User: The target is bacterial 7,8-dihydroneopterin aldolase: MVTGVDHIEIFGISGRGYHGVLESERVAGQDFSVDLILGVDRAGSRDSLADTVDYSVVAERAHAVLTGEPVDLIETVAERIVDACRDLPGISFMEVAVHKPEAPIAVPFRDVIVRIRREFR
The starting antibody Fv, numbered sequentially along each chain, is: VH: EVQLVQSGAEVKKPGSSVKVSCKASGGIFINYWYSWVRQAPGQGLEWMGGIILIYDMTNYAQKFQGRVTITADESTSTAYMELSSLRSEDTAVYYCARRDLFDVNAGPSWGQGTLVTVSS VL: NFMLTQPHSVSESPGKTVTISCTRSSGNIEYYFVYWYQQRPGSAPTTVIYRKDKRASGVPDRFSGSIDSSSNSASLTISGLKTEDEADYYCQSYEEHGGIIVFGGGTKLTVL

The two are predicted to dock like this:
Amino acid sequence: MVTGVDHIEIFGISGRGYHGVLESERVAGQDFSVDLILGVDRAGSRDSLADTVDYSVVAERAHAVLTGEPVDLIETVAERIVDACRDLPGISFMEVAVHKPEAPIAVPFRDVIVRIRREFR
Amino acid sequence: EVQLVQSGAEVKKPGSSVKVSCKASGGIFINYWYSWVRQAPGQGLEWMGGIILIYDMTNYAQKFQGRVTITADESTSTAYMELSSLRSEDTAVYYCARRDLFDVNAGPSWGQGTLVTVSS
Amino acid sequence: NFMLTQPHSVSESPGKTVTISCTRSSGNIEYYFVYWYQQRPGSAPTTVIYRKDKRASGVPDRFSGSIDSSSNSASLTISGLKTEDEADYYCQSYEEHGGIIVFGGGTKLTVL
């Protein structure tokens, strides 16, 4: 049985990306960030890197997607972060929050966040 | 309609410089990405560089780096391209083009072209 | 740092359909905007397709653009060919960083 109580949280993975539908976004870019929540698989319960979630690899892969080839929607960025990490051992689920605080929206706001959760089972 | 009107044809000697203007009408001048594209006789389109005033960005194709200067004057709604150290190979039609940075429903617009002939 | 490759020429009869390809040498073409320009002899280019598949104002609906991710290419398709369609056609895309624009080599369309 894998418990949903234990998880690892990585906040504020940040970088410059070119995601969006506007010419301005594709040419100039903007700052994005990602928050991750990783479910811990019971199989990784020993004090060993071979038996646990390698959160440094997760963070590096998420950053590579965030700063990588552009897409139209940040929903797609979130899905690609999940896909980039799906083959890593020890993760029972992944929650991804992609932040686009500089989104070109004509009204005042603080942030635009797309949040997804995917089970790896 | 959006209109880009370029300066007239020029005949230049090798080693001199040419400055081509592109006056824009319609829309907000700084909301566009202005590009300069040339076409030698019988050849294809070749991007030289472009300018985005709102982001203070100017980029050049590597082939022209050091010889091309692209500027713009918001007060006259005019973009400029200056090409220095002219050679006979620089004989071409020079086009300006612009694309709206913020309107997903607008495609690029082109100027009429400016013939620059480099001969002794 | 990439190239866009187009066939040098294509030809087809009036009323038929032609497709002009534009293959990107590196990076996934799906991730970048693609533009198509028409240039008739002695004239400035005009925009036909922008943003992959959007038709510019005044362009007949027999012109269409598409992306094929499996071949890493964009295509301009012209159905119901007319003699007035005889022109050079250029694709264009750009890098995501710094606003570097790249044109394809151009395709001469002959309507026979």
């Amino acid at each position: 049985m894998v418990t949903g109580v234990d998880h690892i949280e990585i906040f504020g993975i940040s970088g410059r990306g070119y995601h969006g539908v506007l010419e301005s976004e594709r040419v100039a870019g903007q700052d994005f960030s990602v928050d991750l929540i990783l479910g811990v698989d019971r199989a990784g319960s020993r004090d060993s890197l071979a038996d646990t979630v390698d959160y440094s690899v997760v963070a590096e892969r998420a950053h590579a997607v965030l700063t990588g080839e552009p897409v139209d929607l940040i929903e797609t960025v979130a899905e690609r972060i999940v896909d980039a990490c799906r083959d890593l051992p020890g993760i029972s689920f992944m929650e991804v929050a992609v932040h686009k605080p500089e989104a070109p929206i004509a009204v005042p706001f603080r942030d635009v966040i797309v949040r997804i959760r995917r089970e790896f089972r | 309609e959006v209109q880009l009107v370029q300066s007239g044809a020029e005949v230049k000697k090798p080693g001199s410089s040419v400055k081509v203007s592109c006056k824009a009408s319609g829309g907000i001048f700084i909301n566009y990405w202005y590009s300069w594209v040339r076409q030698a006789p019988g050849q294809g389109l070749e991007w030289m560089g472009g300018i985005i005033l709102i982001y203070d960005m100017t980029n050049y194709a590597q082939k022209f780096q050091g010889r091309v200067t692209i500027t713009a004057d918001e007060s006259t709604s005019t973009a400029y391209m200056e090409l220095s150290s002219l050679r006979s190979e620089d004989t071409a039609v020079y086009y300006c083009a612009r694309r709206d940075l913020f309107d997903v429903n607008a495609g690029p617009s082109w100027g009429q072209g400016t013939l620059v002939t480099v001969s002794s | 740092n990439f190239m866009l490759t187009q066939p040098h020429s294509v030809s087809e009869s009036p009323g038929k359909t032609v497709t002009i390809s534009c293959t990107r040498s590196s990076g996934n073409i799906e991730y970048y905007f693609v533009y198509w320009y028409q240039q008739r002899p002695g004239s400035a280019p005009t925009t036909v397709i922008y943003r992959k598949d959007k038709r510019a104002s005044g362009v007949p609906d027999r012109f269409s653009g598409s992306i094929d991710s499996s071949s890493n290419s964009a295509s301009l398709t012209i159905s119901g060919l007319k003699t007035e369609d005889e022109a050079d056609y250029y694709c264009q895309s750009y890098e995501e960083h710094g606003g570097i624009i790249v044109f394809g080599g151009g395709t001469k369309l002959t309507v026979l």

Model: Every structure and binding outcome here is predicted rather than measured.

User: What does heavy D100K/V104L with light Y31L do?

Model: It comes out behind the start in the prediction. Originally, heavy D100 grazes target E23, heavy V104 rests on target V21, and light Y31 lies against target E69, P70, V71 and R80. The candidate cannot be placed reliably, so its contacts are unknown and no single swap takes the blame. The start remains the working design.

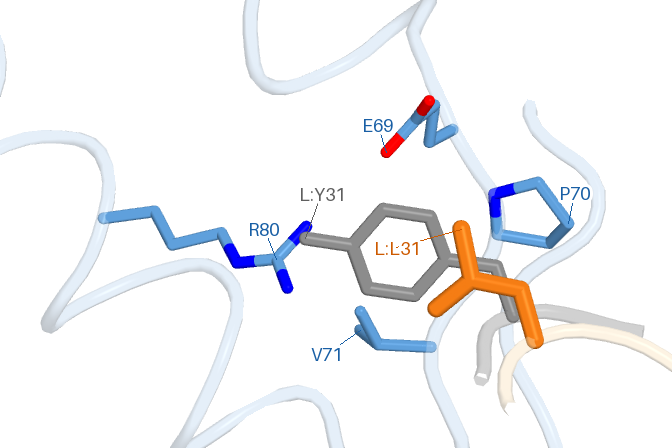
Light Y31L near target E69, P70, V71 and R80, with the old side chain gray, the new orange and the target blue. Each close-up shows one of several predicted models, with close polar atoms joined by dashes; the text goes by what most predictions agree on, which may be fewer bonds.

User: And heavy L101H with light Y35I/Y94R?

Model: That is a large predicted loss. In the working design, the heavy L101 backbone hydrogen-bonds to target S24, and both light tyrosines hydrogen-bond to target E23. No dependable complex emerges, though removing two partners of that carboxylate may contribute.

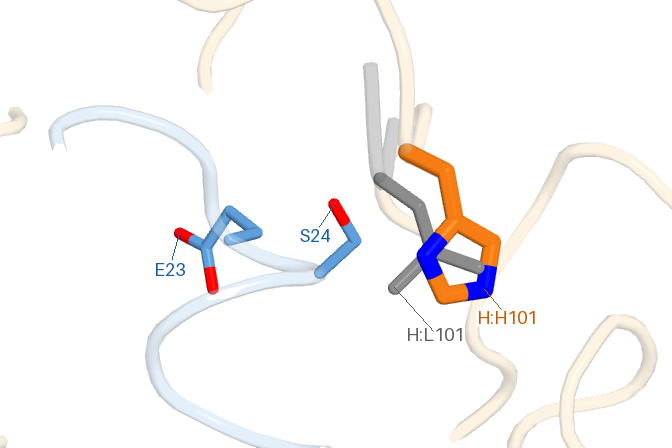
Heavy L101H, overlaid on the earlier pose, beside target E23 and S24.

User: How about heavy Y55R/F102E with light Y32R?

Model: The predicted effect is strongly negative. Charges replace three aromatic rings: heavy Y55 against target S24 and A28, heavy F102 against target S24, and light Y32 against target P70. Lost packing is a plausible cause, but the new arrangement is uncertain.

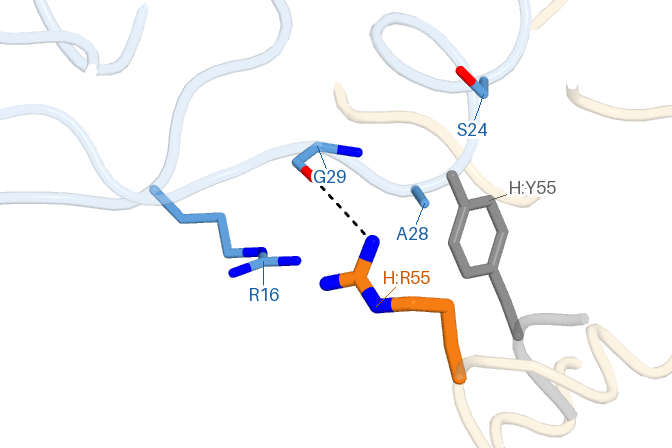
Heavy Y55R near target R16, S24, A28 and G29.

User: What about heavy R99Y?

Model: It is predicted to improve binding and becomes the working design. Tyrosine gives up arginine's salt bridge to target E23 but still presses against that residue. Light Y94 gains packing with target E23 and V27, and light N28 gains a backbone hydrogen bond to target E69, while heavy Y55 leaves target S24. A better overall fit seems to outweigh the lost charge pair.

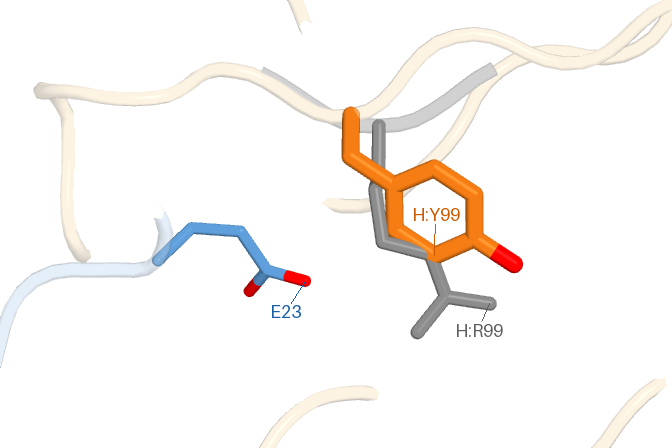
Heavy R99Y beside target E23.

User: What happens with light R51S?

Model: It brings a predicted loss. Arginine hydrogen-bonds to the target V21 backbone, whereas serine, probably too short, makes no lasting contact. Heavy V104 picks up target L22, but heavy L101 loses a backbone bond to target E23, and light N28 and E96 lose contacts with target E69.

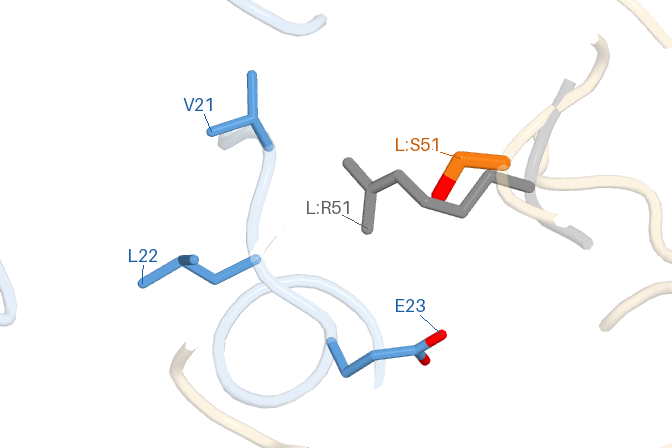
Light R51S near target V21, L22 and E23.

User: And heavy W33V with light Y31M/F33Q?

Model: This candidate falls far behind in the prediction. It removes the rings that heavy W33 sets against target V27, light Y31 against target E69, V71 and R80, and light F33 against target V21, E23 and R26. The replacements may cover these surfaces poorly, but there is no trustworthy pose to check.

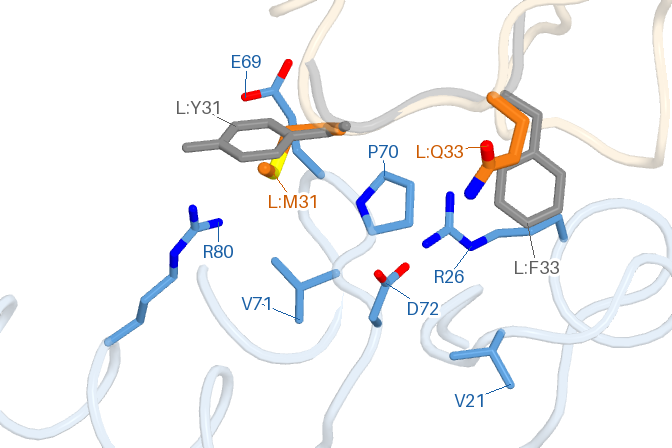
Light Y31M/F33Q, overlaid on the earlier pose, near target V21, R26, E69 and R80.

User: What does light Y32H do?

Model: Predicted binding is essentially unchanged, so the working design keeps tyrosine. Histidine preserves the packing against target P70 and adds a hydrogen bond to target E69. Either ring seems adequate, and an extra bond need not bring a gain.

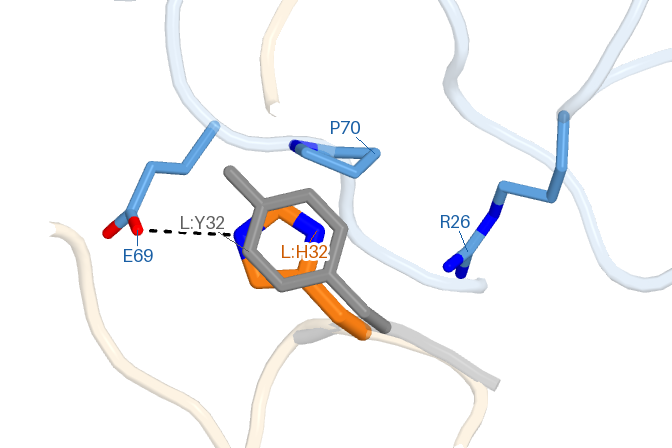
Light Y32H near target R26, E69 and P70.

User: And light Y31K?

Model: It is predicted to impair binding. The backbone bond to target R26 survives, but tyrosine's packing against target E69, V71 and R80 disappears, along with its hydrogen bond to that arginine. Lysine also puts a positive charge near target R80, which probably repels it.

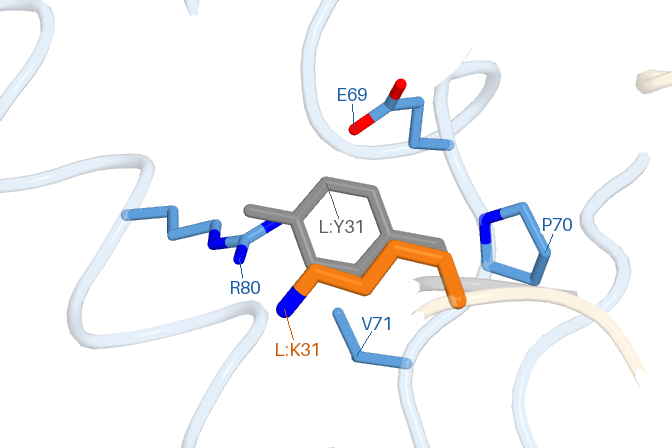
Light Y31K near target E69, P70, V71 and R80.

User: How does heavy F102I with light Y32V/G98L fare?

Model: The predicted loss is large, and no reliable pose results. Branched side chains replace the rings touching target S24 and P70. Light G98 only brushes target Y18, R26 and V27, and leucine might crowd that spot, but these effects cannot be separated.

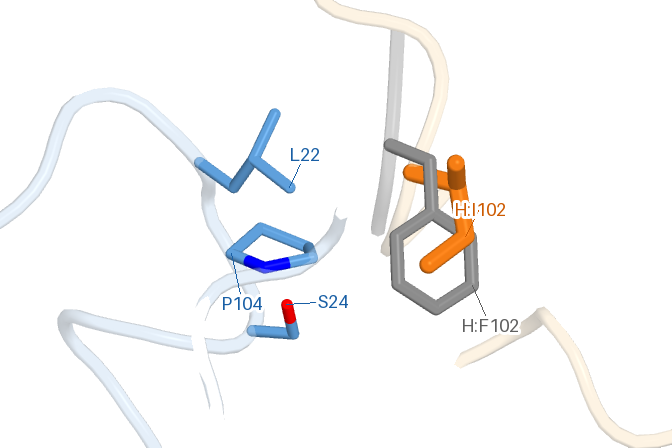
Heavy F102I near target L22, S24 and P104.

User: What about light Y31L alone?

Model: Its predicted effect is negative. Leucine keeps the backbone bond to target R26 and touches target E69, but loses target V71 and R80. Since a neutral replacement also falls behind, repulsion is unlikely to be the whole explanation for lysine. Tyrosine's ring and hydroxyl appear to matter.

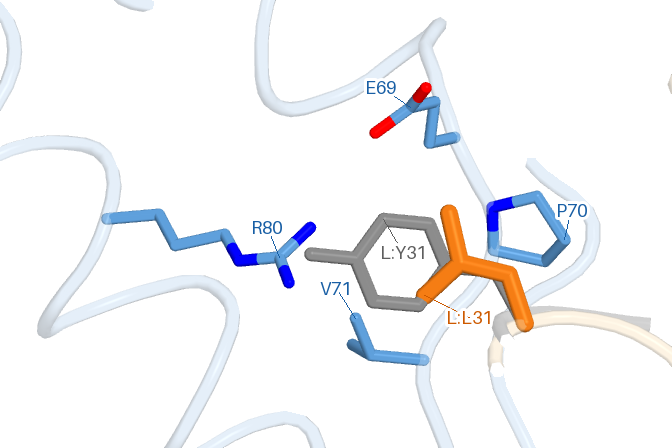
Light Y31L beside target E69, P70, V71 and R80.

User: And light K52V?

Model: It comes out behind in the prediction. Neither residue holds a steady target contact, so direct interactions do not explain this. Elsewhere, light F33 loses target V21 and light E96 loses target E69, suggesting an indirect shift.

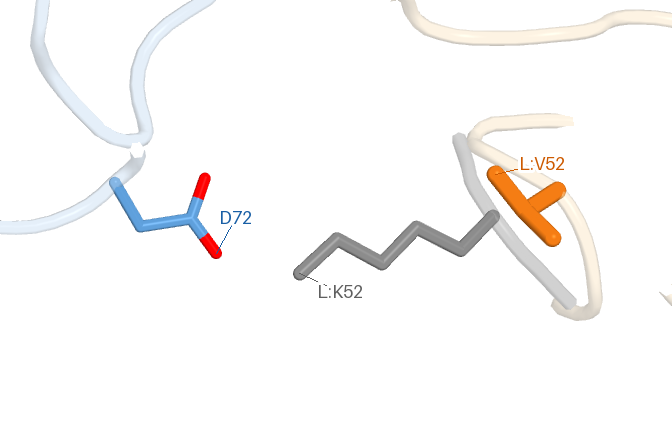
Light K52V near target D72.

User: What does heavy I54L with light E96K/H97D do?

Model: It gives a predicted gain and becomes the working design. Light K96 trades a hydrogen bond to the target E69 backbone for one to the target T67 backbone, and lies against target G68 and E69. Light D97 gives up histidine's bond to target T67 and packing with target Y18, forming a backbone bond to that tyrosine instead. Heavy position 54 stays out of steady contact. Replacing a negative charge with a positive one beside target E69 plausibly helps, but no swap is tested alone.

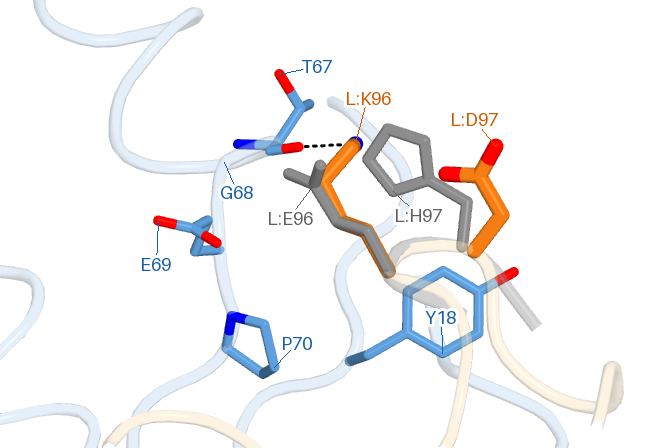
Light E96K/H97D near target Y18, T67, G68 and E69.

User: How about heavy M57I with light F33V/Y35N?

Model: This is predicted to impair binding. Heavy I57 keeps target A28 but loses target V27. Light V33 no longer reaches target E23 or R26, and light N35 lacks tyrosine's hydrogen bond to target E23. The shorter side chains apparently cannot span the gap.

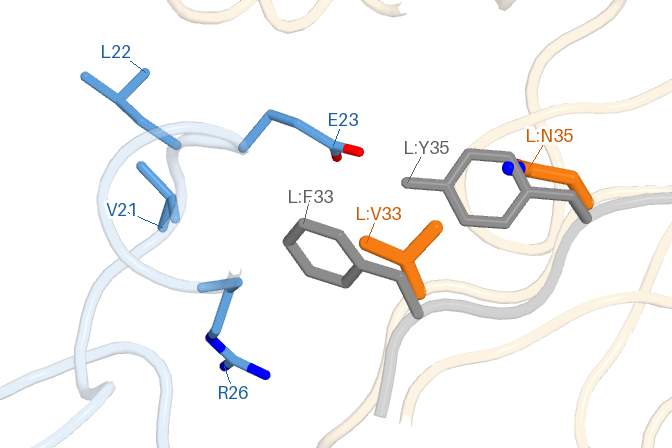
Light F33V/Y35N near target V21, L22, E23 and R26.

User: And heavy Y99N/L101K with light R51L?

Model: It lands far behind in the prediction. In the working design, heavy Y99 rests on target E23, heavy L101 pairs backbones with target E23 and S24, and light R51 bonds to target V21. Disturbing this whole stretch may be too much, though the candidate's placement is too uncertain to tell.

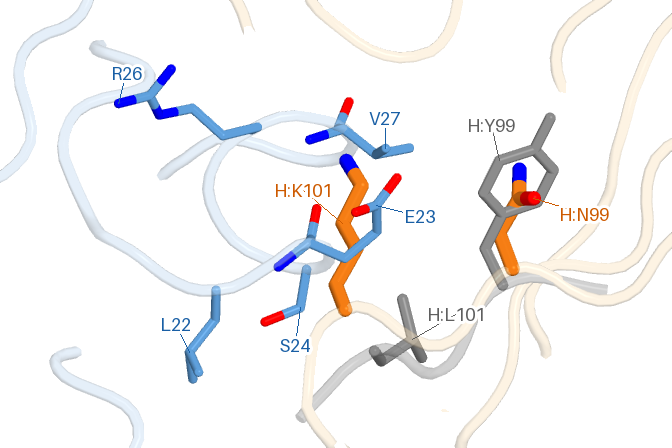
Heavy Y99N/L101K, overlaid on the earlier pose, near target E23, S24 and V27.

User: What happens with heavy L101T?

Model: The predicted effect is strongly negative. Threonine keeps the backbone bonds to target E23 and S24 and packs against both, so local contacts do not explain the size of the loss. Heavy F102 gains target L22, while heavy I52 loses target V27 and light D97 loses its bond to target Y18. A beta-branched residue may subtly reshape the loop.

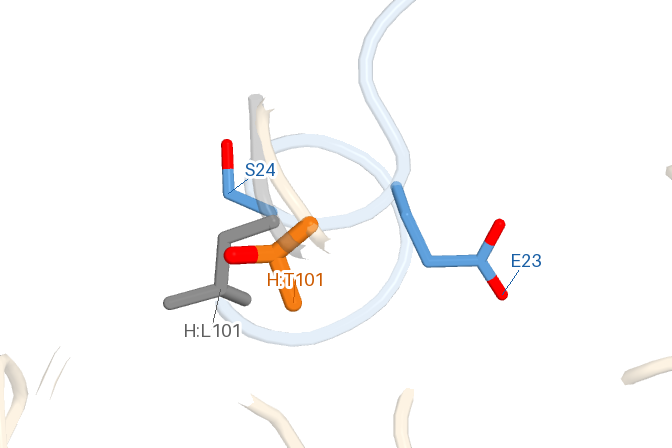
Heavy L101T beside target E23 and S24.

User: And light E95P?

Model: It comes out ahead in the prediction and joins the working design. Neither residue steadily touches the target, and contacts are lost between heavy I52 and target V27, light F33 and target E23, and light K96 and target T67. Contacts therefore do not account for the gain, although proline may stiffen the loop in a useful shape.

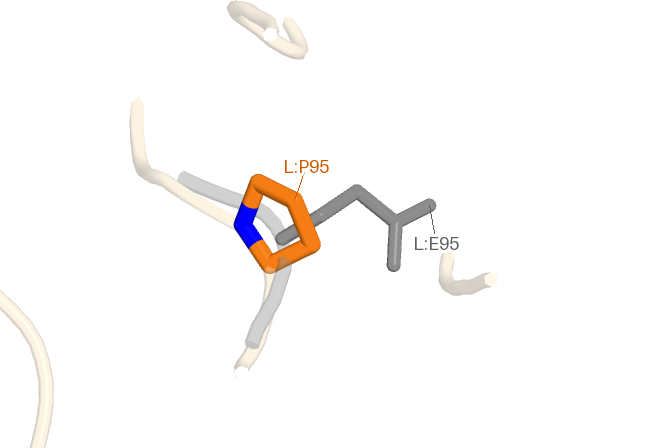
Light E95P, with no target residue near enough to draw.

User: Which design is best overall?

Model: The one carrying heavy I54L/R99Y and light E95P/E96K/H97D, which is far ahead of the start in the prediction and has a confidently modelled interface: VH: EVQLVQSGAEVKKPGSSVKVSCKASGGIFINYWYSWVRQAPGQGLEWMGGIILLYDMTNYAQKFQGRVTITADESTSTAYMELSSLRSEDTAVYYCARYDLFDVNAGPSWGQGTLVTVSS VL: NFMLTQPHSVSESPGKTVTISCTRSSGNIEYYFVYWYQQRPGSAPTTVIYRKDKRASGVPDRFSGSIDSSSNSASLTISGLKTEDEADYYCQSYPKDGGIIVFGGGTKLTVL

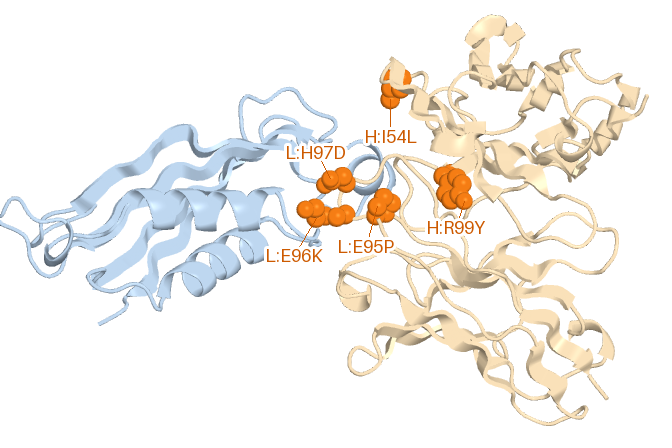
The final complex, with the target pale blue, the binder pale orange and the changed side chains as orange spheres.

User: What does this target want from a binder?

Model: The predictions favor a largely aromatic, hydrophobic surface around target V21 to A28. Target E23 is met by tyrosines, with heavy Y99 preferred over arginine and light Y35 and Y94 supplying hydrogen bonds. Heavy L101 pairs backbones with target E23 and S24, and leucine does far better there than threonine. Heavy W33, Y55, M57 and F102 cover target S24, V27 and A28, while the long light R51 reaches the target V21 backbone.

Around target E69, P70 and R80, they favor tyrosine at light 31 and accept tyrosine or histidine at light 32. They also favor light P95, and light K96/D97 as a set with heavy L54. They argue against shortening light R51, putting lysine or leucine at light 31, valine at light 52, or removing several interface rings at once.